# Editing an antibody Fv against BarA

The target is the signal transduction histidine-protein kinase BarA.

Target sequence: MKVLYIDDSPLQIKLMGIFLKNNPKLELVPAQSGKEGIYKAQNEPTDIILLDMEMPEMDGEAVLKALKQSHLTSDIPVIMFTSSDEPGLEEKLVNLGAAAFLKKPHGIQALNNTITMVIDRAN

Starting Fv, numbered sequentially along each chain: VH: QVQLLESGGGLVQPGGSLRLSCAASGFTLSDNDMSWVRQAPGKGLEWVSGIHRFRGRTYYADSVKGRFTISRDNSKNTLYLQMNSLRAEDTAVYYCARVAPESGSKFDFDYWGQGTLVTVSS VL: QSVLTQPPSASGTPGQRVTISCSGSSSNIGFGHVSWYQQLPGTAPKLLIYKNNERLSGVPDRFSGSKSGTSASLAISGLQSEDEADYYCSALDRSVDGLVFGGGTKLTVL

A model of the two together, with the target as the first chain:
Amino acid sequence: MKVLYIDDSPLQIKLMGIFLKNNPKLELVPAQSGKEGIYKAQNEPTDIILLDMEMPEMDGEAVLKALKQSHLTSDIPVIMFTSSDEPGLEEKLVNLGAAAFLKKPHGIQALNNTITMVIDRAN
Amino acid sequence: QVQLLESGGGLVQPGGSLRLSCAASGFTLSDNDMSWVRQAPGKGLEWVSGIHRFRGRTYYADSVKGRFTISRDNSKNTLYLQMNSLRAEDTAVYYCARVAPESGSKFDFDYWGQGTLVTVSS
Amino acid sequence: QSVLTQPPSASGTPGQRVTISCSGSSSNIGFGHVSWYQQLPGTAPKLLIYKNNERLSGVPDRFSGSKSGTSASLAISGLQSEDEADYYCSALDRSVDGLVFGGGTKLTVL
Repeated sequence: MKVLYIDDSPLQIKLMGIFLKNNPKLELVPAQSGKEGIYKAQNEPTDIILLDMEMPEMDGEAVLKALKQSHLTSDIPVIMFTSSDEPGLEEKLVNLGAAAFLKKPHGIQALNNTITMVIDRAN
Repeated sequence: QVQLLESGGGLVQPGGSLRLSCAASGFTLSDNDMSWVRQAPGKGLEWVSGIHRFRGRTYYADSVKGRFTISRDNSKNTLYLQMNSLRAEDTAVYYCARVAPESGSKFDFDYWGQGTLVTVSS
Repeated sequence: QSVLTQPPSASGTPGQRVTISCSGSSSNIGFGHVSWYQQLPGTAPKLLIYKNNERLSGVPDRFSGSKSGTSASLAISGLQSEDEADYYCSALDRSVDGLVFGGGTKLTVL
């Protein structure tokens, strides 16, 4: 199962790889920009997207909108990550089509539970 | 020894239906992303539909969306294309194609069948 | 009209280098990668190049691809009579939300 992780931070991508390494069913596919992430989601097989909200040039909200506008990617469940406390953000992202929302910082168990729940619901 | 063999083509009237089959051998079909690509006589190539390997998520070109359904039967190692509401512009040779694993893309096809001709005419 | 534009024909003599162009836009070649296919007469297409310039296993190194901006090129060096075929470029296009092919180039080996 391929997990596309869209985050501009190489450190966060490396840490996500460590978090997921004990689950042999999951294969991490990184993208370091919104544009790269959209291209990979549209062009490559992807089962679930982990999307960081805070990125330069093209933030996570813009990426989510683009993913939900394309029939190649609109069915792919998206988990949003953010450290933001902005009021109403979760409701806004759900209305834009996010499958789940995970506030940073999070523990590895919260991440695994969220991924499992989202994958199970997409079936 | 990878082989793909299409069948089920023929002459059909506009508005009719037809189901194409693609028998795969030499590999496990459900481990591979698959597509249908068509070529109208004397014309170029047009991508039609694809199916993702594990969970079988499907995707379609706008020209066929809502009319065509891609599916597979893993026990028979066979890919299908159900074509409904056929139009004259659907006349083409239909190829079954396997996505190249080394490309990392769902749109780069390394093995193709010989094709089956579908003619839509009154 | 194809979204990707190719010359309808090209020609060369054995041993020559020929190039085939593929012209697109920011929604396809400018956005992502280009692939190239060979179609011998009466046969299905064969993938030559993916990711702009990567050869599929078993494709001779005399086939090469390149991309610049919104255009791509397939080059064939050391041209051989068996290279006589139709050649197609392909790319993902965001405006049609799917894969598109060029119109094809018929290569004649003189």

Every structure here, and every gain, loss or tie in binding, is a computational estimate rather than a measurement.

## Step 1: VL D97E

Q: Could you tell me whether VL D97E makes this Fv a weaker binder of BarA?

A: Not weaker, just about equivalent in the prediction. VL D97, in CDR-L3, rests against BarA's S70 and H71 and hydrogen-bonds to both, as well as to the H71 backbone. Glutamate keeps the backbone bond and the packing on S70 but gives up the rest, and VH F107 loses touch with BarA's L72.

The same charge on a longer arm seems tolerable, though the contacts don't explain why these losses cost so little. The template, meaning the best design so far, remains the starting Fv.

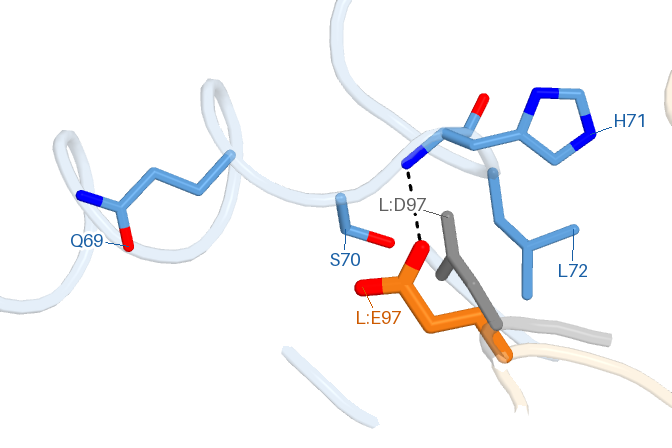
VL D97E beside BarA's Q69, S70, H71 and L72, with the old side chain in gray, the new one in orange and the target residues in blue. Only one of the repeated predictions is pictured each time, with dashes for its possible hydrogen bonds; only those that persist from model to model count as bonds in the text.

## Step 2: VL L92I

Q: Is the VL L92I variant a weaker or stronger partner for BarA?

A: Weaker, the prediction suggests. VL L92, in CDR-L3, nestles against Y39, Q42 and N43 on a BarA helix. With isoleucine, the complex cannot be modelled with confidence, so its contacts are unknown.

The two side chains are equal in size and both are hydrophobic, but isoleucine branches closer to the backbone. That shape may fit the helix surface less well. The template keeps leucine.

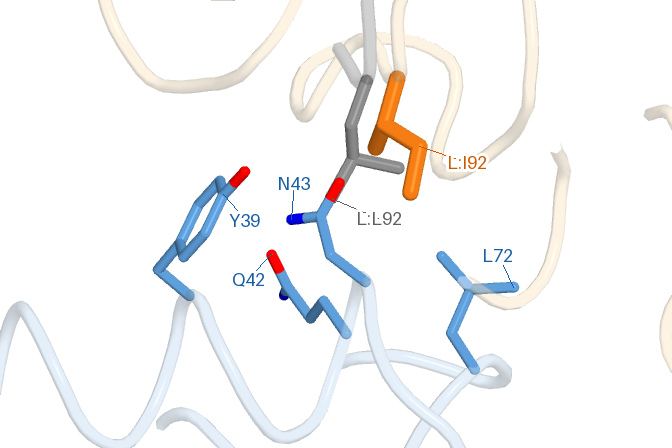
VL L92I with BarA's Y39, Q42, N43 and L72.

## Step 3: VH F107H

Q: Is the VH F107H variant a poorer binder of BarA than the template?

A: Yes, it is predicted to be poorer. VH F107, in CDR-H3, touches both N43 on the BarA helix and L72 in a BarA loop. The histidine variant has no reliable modelled placement.

Histidine keeps a flat ring, but a smaller and more polar one, which is probably a poorer companion for the target's leucine. The edit is dropped.

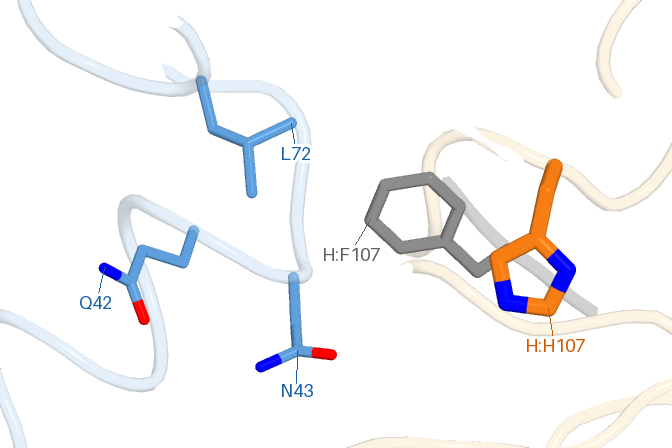
VH F107H with BarA's Q42, N43 and L72.

## Step 4: VL F31R

Q: Does VL F31R improve binding to BarA?

A: Yes, predicted binding improves. VL F31, in CDR-L1, lies against BarA's K35 and Y39. Arginine trades that packing for a hydrogen bond to BarA's Q42. Meanwhile, VH K106 loses its bond to the Q42 backbone, and VL H33 stops packing against Y39.

Arginine is long and ends in hydrogen-bond donors that suit a glutamine's amide oxygen. The new bond may be worth more than the contacts surrendered. VL F31R joins the template.

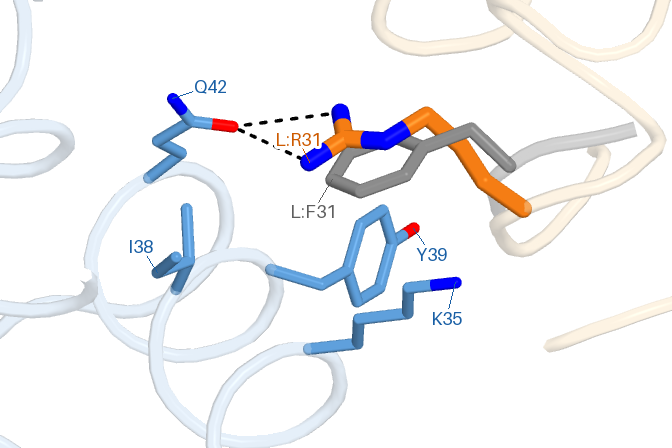
VL F31R with BarA's K35, I38, Y39 and Q42.

## Step 5: VL G32L

Q: Should VL G32L go into an affinity-maturation round?

A: No; it is predicted to undermine binding severely. VL G32, in CDR-L1, only grazes BarA's Y39, and the leucine variant yields no trustworthy arrangement of the complex.

A glycine with little contact can still matter. It fits tight spaces and allows backbone angles that other residues resist, so leucine may crowd the tyrosine or distort the binder's loop. Glycine stays.

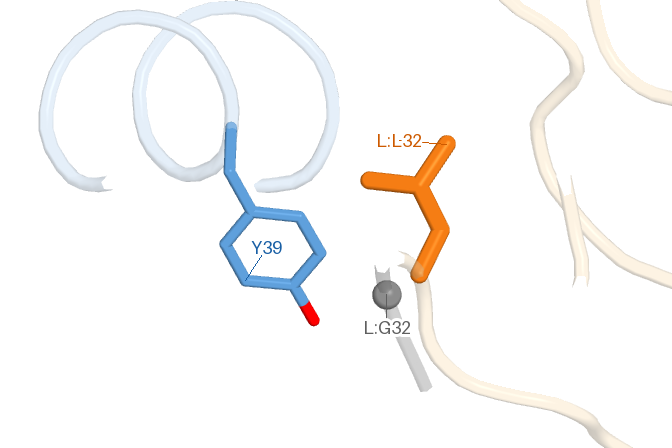
VL G32L with BarA's Y39.

## Step 6: VH F107N

Q: Is the interaction with BarA likely to be reinforced by VH F107N?

A: No, it is expected to be badly undermined. Phenylalanine spans BarA's N43 and L72, whereas asparagine leaves the binding geometry uncertain.

An amide could in principle pair with the target's N43, but it is short and offers little nonpolar surface to L72. Losing the broad ring is the likely cost, and the template is unchanged.

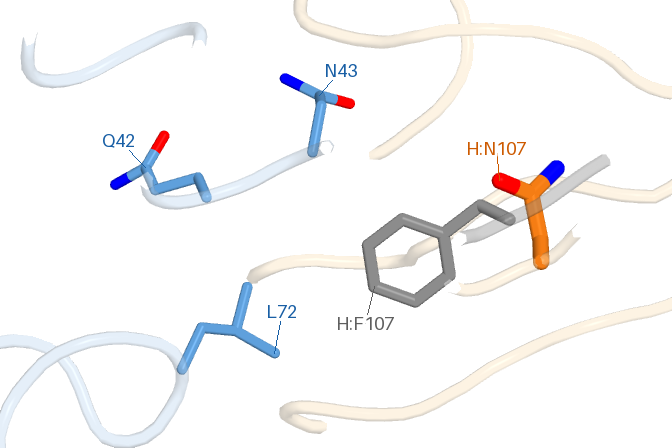
VH F107N with BarA's Q42, N43 and L72.

## Step 7: VH R53A

Q: Might VH R53A make this Fv a weaker binder of BarA?

A: Not weaker; it is predicted to be stronger, in fact. In the template, VH R53 of CDR-H2 leans on BarA's P45 but also holds its positive charge near BarA's K2. Alanine makes no lasting contact with the target.

Like charges repel, so relief from that repulsion plausibly outweighs the lost packing. VH R53A is carried forward alongside VL F31R.

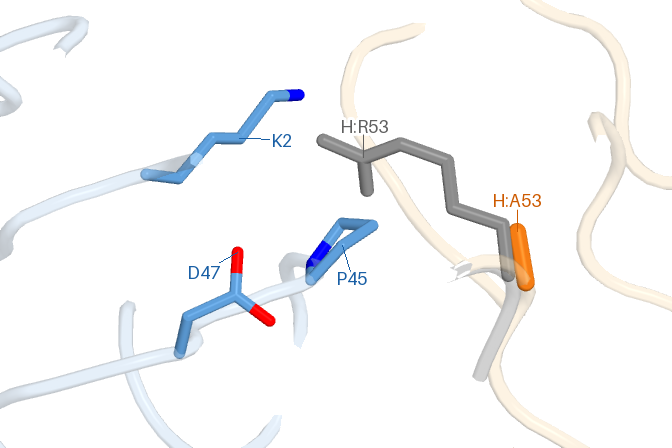
VH R53A with BarA's K2, P45 and D47.

## Step 8: VH Y59R

Q: Is the VH Y59R variant a weaker or stronger partner for BarA?

A: Much weaker, according to the prediction. VH Y59, in CDR-H2, sits against BarA's L72. With arginine, no dependable bound structure emerges.

Tyrosine offers an aromatic face for a leucine to rest on. Replacing it with a flexible, charged side chain probably spoils that hydrophobic match. The template keeps tyrosine.

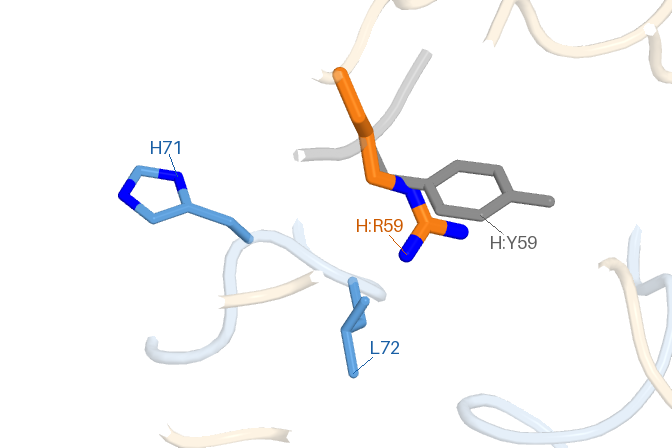
VH Y59R with BarA's H71 and L72.

## Step 9: VH F107I

Q: Does the VH F107I variant bind BarA more poorly than the template?

A: Yes, its computed binding is far poorer. The edit removes the ring that touches BarA's N43 and L72, and the resulting model is too uncertain to show what replaces those contacts.

Isoleucine is strongly hydrophobic, so that property alone appears insufficient here. Its shorter, branched shape may fail to cover the same surface. The edit is set aside.

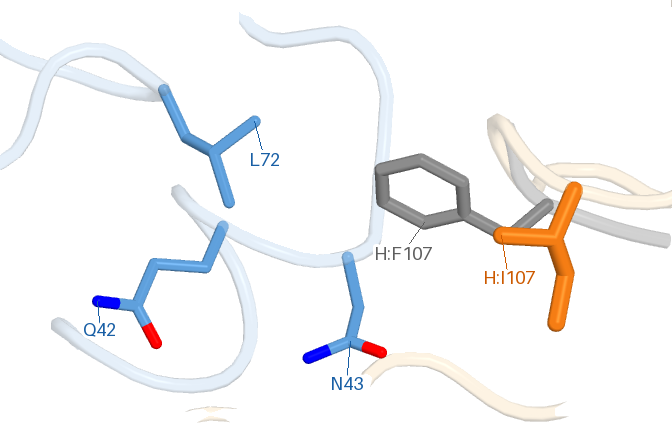
VH F107I with BarA's Q42, N43 and L72.

## Step 10: VH F107L

Q: Does VH F107L improve binding to BarA?

A: No, it makes predicted binding much worse. Where phenylalanine meets BarA's N43 and L72, leucine cannot be placed with any assurance.

Leucine branches farther from the backbone than isoleucine, yet it fares badly too. This suggests that what both lack is the reach and flatness of the ring. Phenylalanine remains in the template.

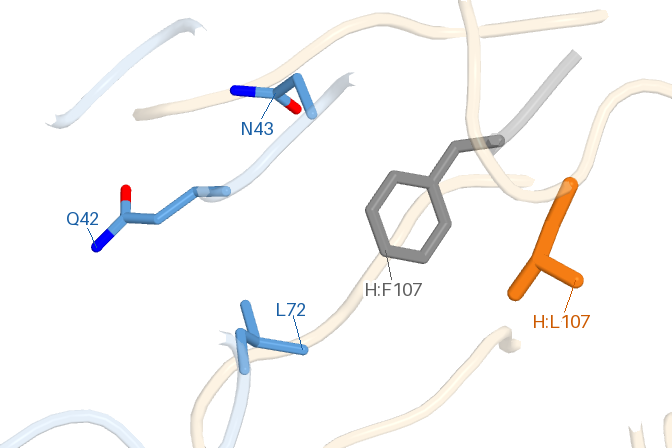
VH F107L with BarA's Q42, N43 and L72.

## Step 11: VH D33A

Q: Does VH D33A belong in an affinity-maturation round?

A: No; modelled binding falls sharply. VH D33, in CDR-H1, presses against BarA's P45. Alanine has no consistent target contact, and VL D97 also loses a contact it makes with BarA's L72 in the current template.

Alanine may simply be too short to reach the proline. Aspartate could also help organize the neighboring binder loops, but the contacts don't fully account for so large a drop. Aspartate stays.

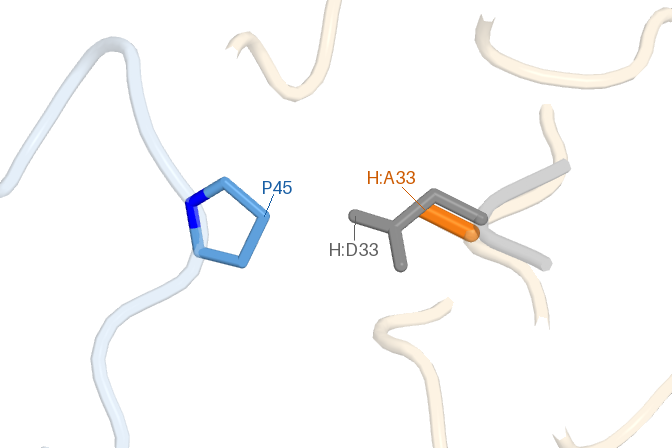
VH D33A with BarA's P45.

## Step 12: VH H52Q

Q: Is VH H52Q likely to reinforce the interaction with BarA?

A: Yes, the modelled interaction is reinforced. VH H52, in CDR-H2, rests on BarA's P45. Glutamine preserves that contact and adds hydrogen bonds to the target's D47 and to the backbone of its T46.

A flexible side chain whose amide both donates and accepts hydrogen bonds seems to reach partners on this loop that the stiffer histidine misses. VH H52Q enters the template with VL F31R and VH R53A.

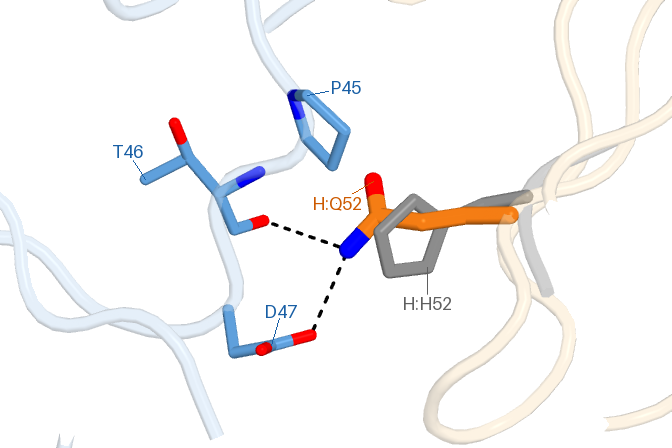
VH H52Q with BarA's P45, T46 and D47.

## Step 13: VL G30D

Q: I wonder, does VL G30D make this Fv a weaker binder of BarA?

A: Yes, it is predicted to be weaker. Neither glycine nor aspartate at this CDR-L1 position holds a contact with the target, but other residues shift. VL R31 loses its hydrogen bond to BarA's Q42, and VH K65 loses its bond to BarA's H71. In exchange, VH K106 bonds to the Q42 backbone, and the backbone of VL D97 bonds to H71.

The effect looks indirect: aspartate may reshape the loop or draw the neighboring arginine away from the target. The edit is not kept.

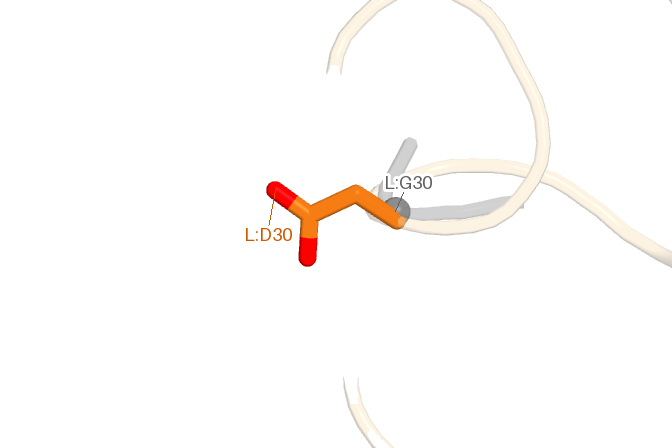
VL G30D, with no BarA residue close enough to be drawn.

## Step 14: VL G98T

Q: Is the VL G98T variant a weaker or stronger partner for BarA?

A: Apparently neither, as predicted binding is about the same. Glycine and threonine at this CDR-L3 position both just brush BarA's L72. Packing against L72 passes from VH Y59 to VH W47. VH F54 also loses contact with BarA's M1 and D47, while VH R55 picks up M1.

There seems to be room for a small side chain, and the exchanges may roughly cancel. With no clear gain, the template keeps glycine.

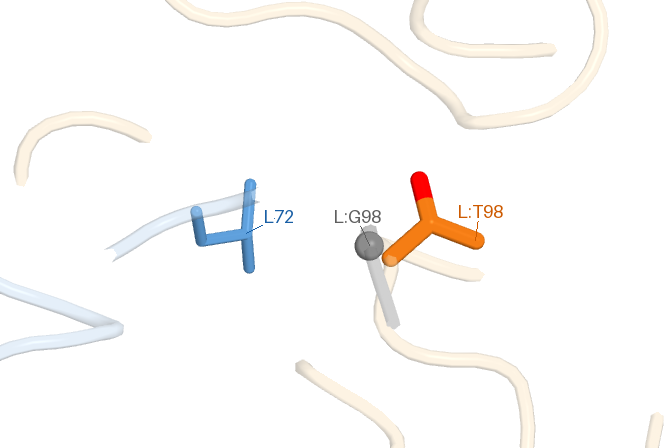
VL G98T with BarA's L72.

## Step 15: VH F107Y

Q: Is the VH F107Y variant a poorer binder of BarA than the template?

A: Yes, far poorer in the prediction. Tyrosine still touches BarA's N43 but loses phenylalanine's contact with BarA's L72.

The only addition is a hydroxyl, whose bulk or polarity may displace the ring. Taken with histidine, asparagine, isoleucine and leucine, this points to a site that prefers a flat, nonpolar ring of just phenylalanine's size. The template is unchanged.

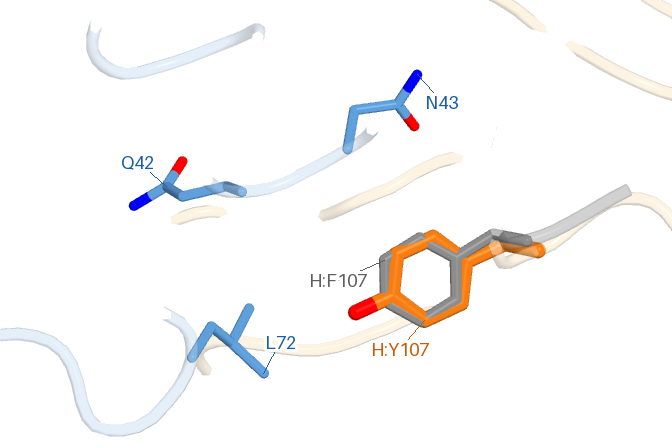
VH F107Y with BarA's Q42, N43 and L72.

## Step 16: VH G104L

Q: Does VH G104L improve binding to BarA?

A: No, computed binding becomes much worse. VH G104, in CDR-H3, skims BarA's N43, E44 and P45. The leucine variant settles into no convincing bound arrangement.

The next residues, VH S105 and K106, both hydrogen-bond to the target's N43 in the template. A bulky side chain may keep this stretch from approaching closely or bending as it needs to. Glycine is retained.

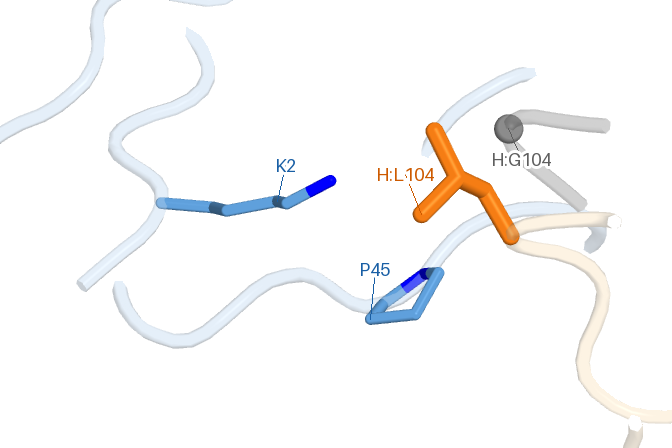
VH G104L with BarA's K2 and P45.

## The resulting design: VL F31R, VH R53A and VH H52Q

The best design carries these three edits and is predicted to bind far better than the starting Fv, although confidence in its modelled interface is only moderate.

Final sequence: VH: QVQLLESGGGLVQPGGSLRLSCAASGFTLSDNDMSWVRQAPGKGLEWVSGIQAFRGRTYYADSVKGRFTISRDNSKNTLYLQMNSLRAEDTAVYYCARVAPESGSKFDFDYWGQGTLVTVSS VL: QSVLTQPPSASGTPGQRVTISCSGSSSNIGRGHVSWYQQLPGTAPKLLIYKNNERLSGVPDRFSGSKSGTSASLAISGLQSEDEADYYCSALDRSVDGLVFGGGTKLTVL

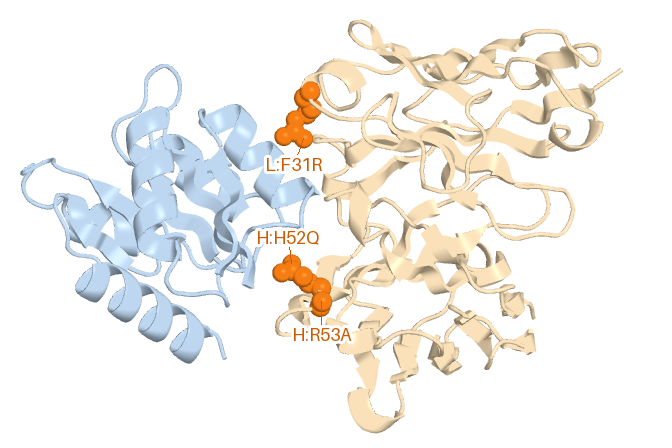
The whole final complex, with BarA in pale blue, the Fv in pale orange and the side chains that differ from the start as orange spheres.

## What BarA wants from a binder

Along BarA's helix at Y39, Q42 and N43, the predictions favor closely fitted nonpolar side chains supported by hydrogen bonds. Leucine at VL 92 and phenylalanine at VH 107 supply packing, while VL R31, VL H33, VH S105 and VH K106 supply side-chain or backbone bonds. Phenylalanine, which also reaches the target's L72, outperforms every replacement tried.

At BarA's P45 to D47 loop, they favor aspartate at VH 33 and glutamine at VH 52, which combines packing with polar contacts. At VH 53, near the target's K2, small and neutral alanine is preferred to arginine.

Around BarA's S70 to D75, they favor tyrosine over arginine at VH 59, and accept either acidic residue at VL 97. The final model also has VH K65 bonding to the target's H71, VH R57 forming a salt bridge with its D75, and VH F54 and R55 reaching its chain ends, though no step tests those positions.

The predictions argue against putting leucine in place of the glycines at VL 32 and VH 104, adding aspartate at VL 30, and assuming that a similar side chain is a safe one. Even a moved methyl group at VL 92 or an added hydroxyl at VH 107 weakens predicted binding.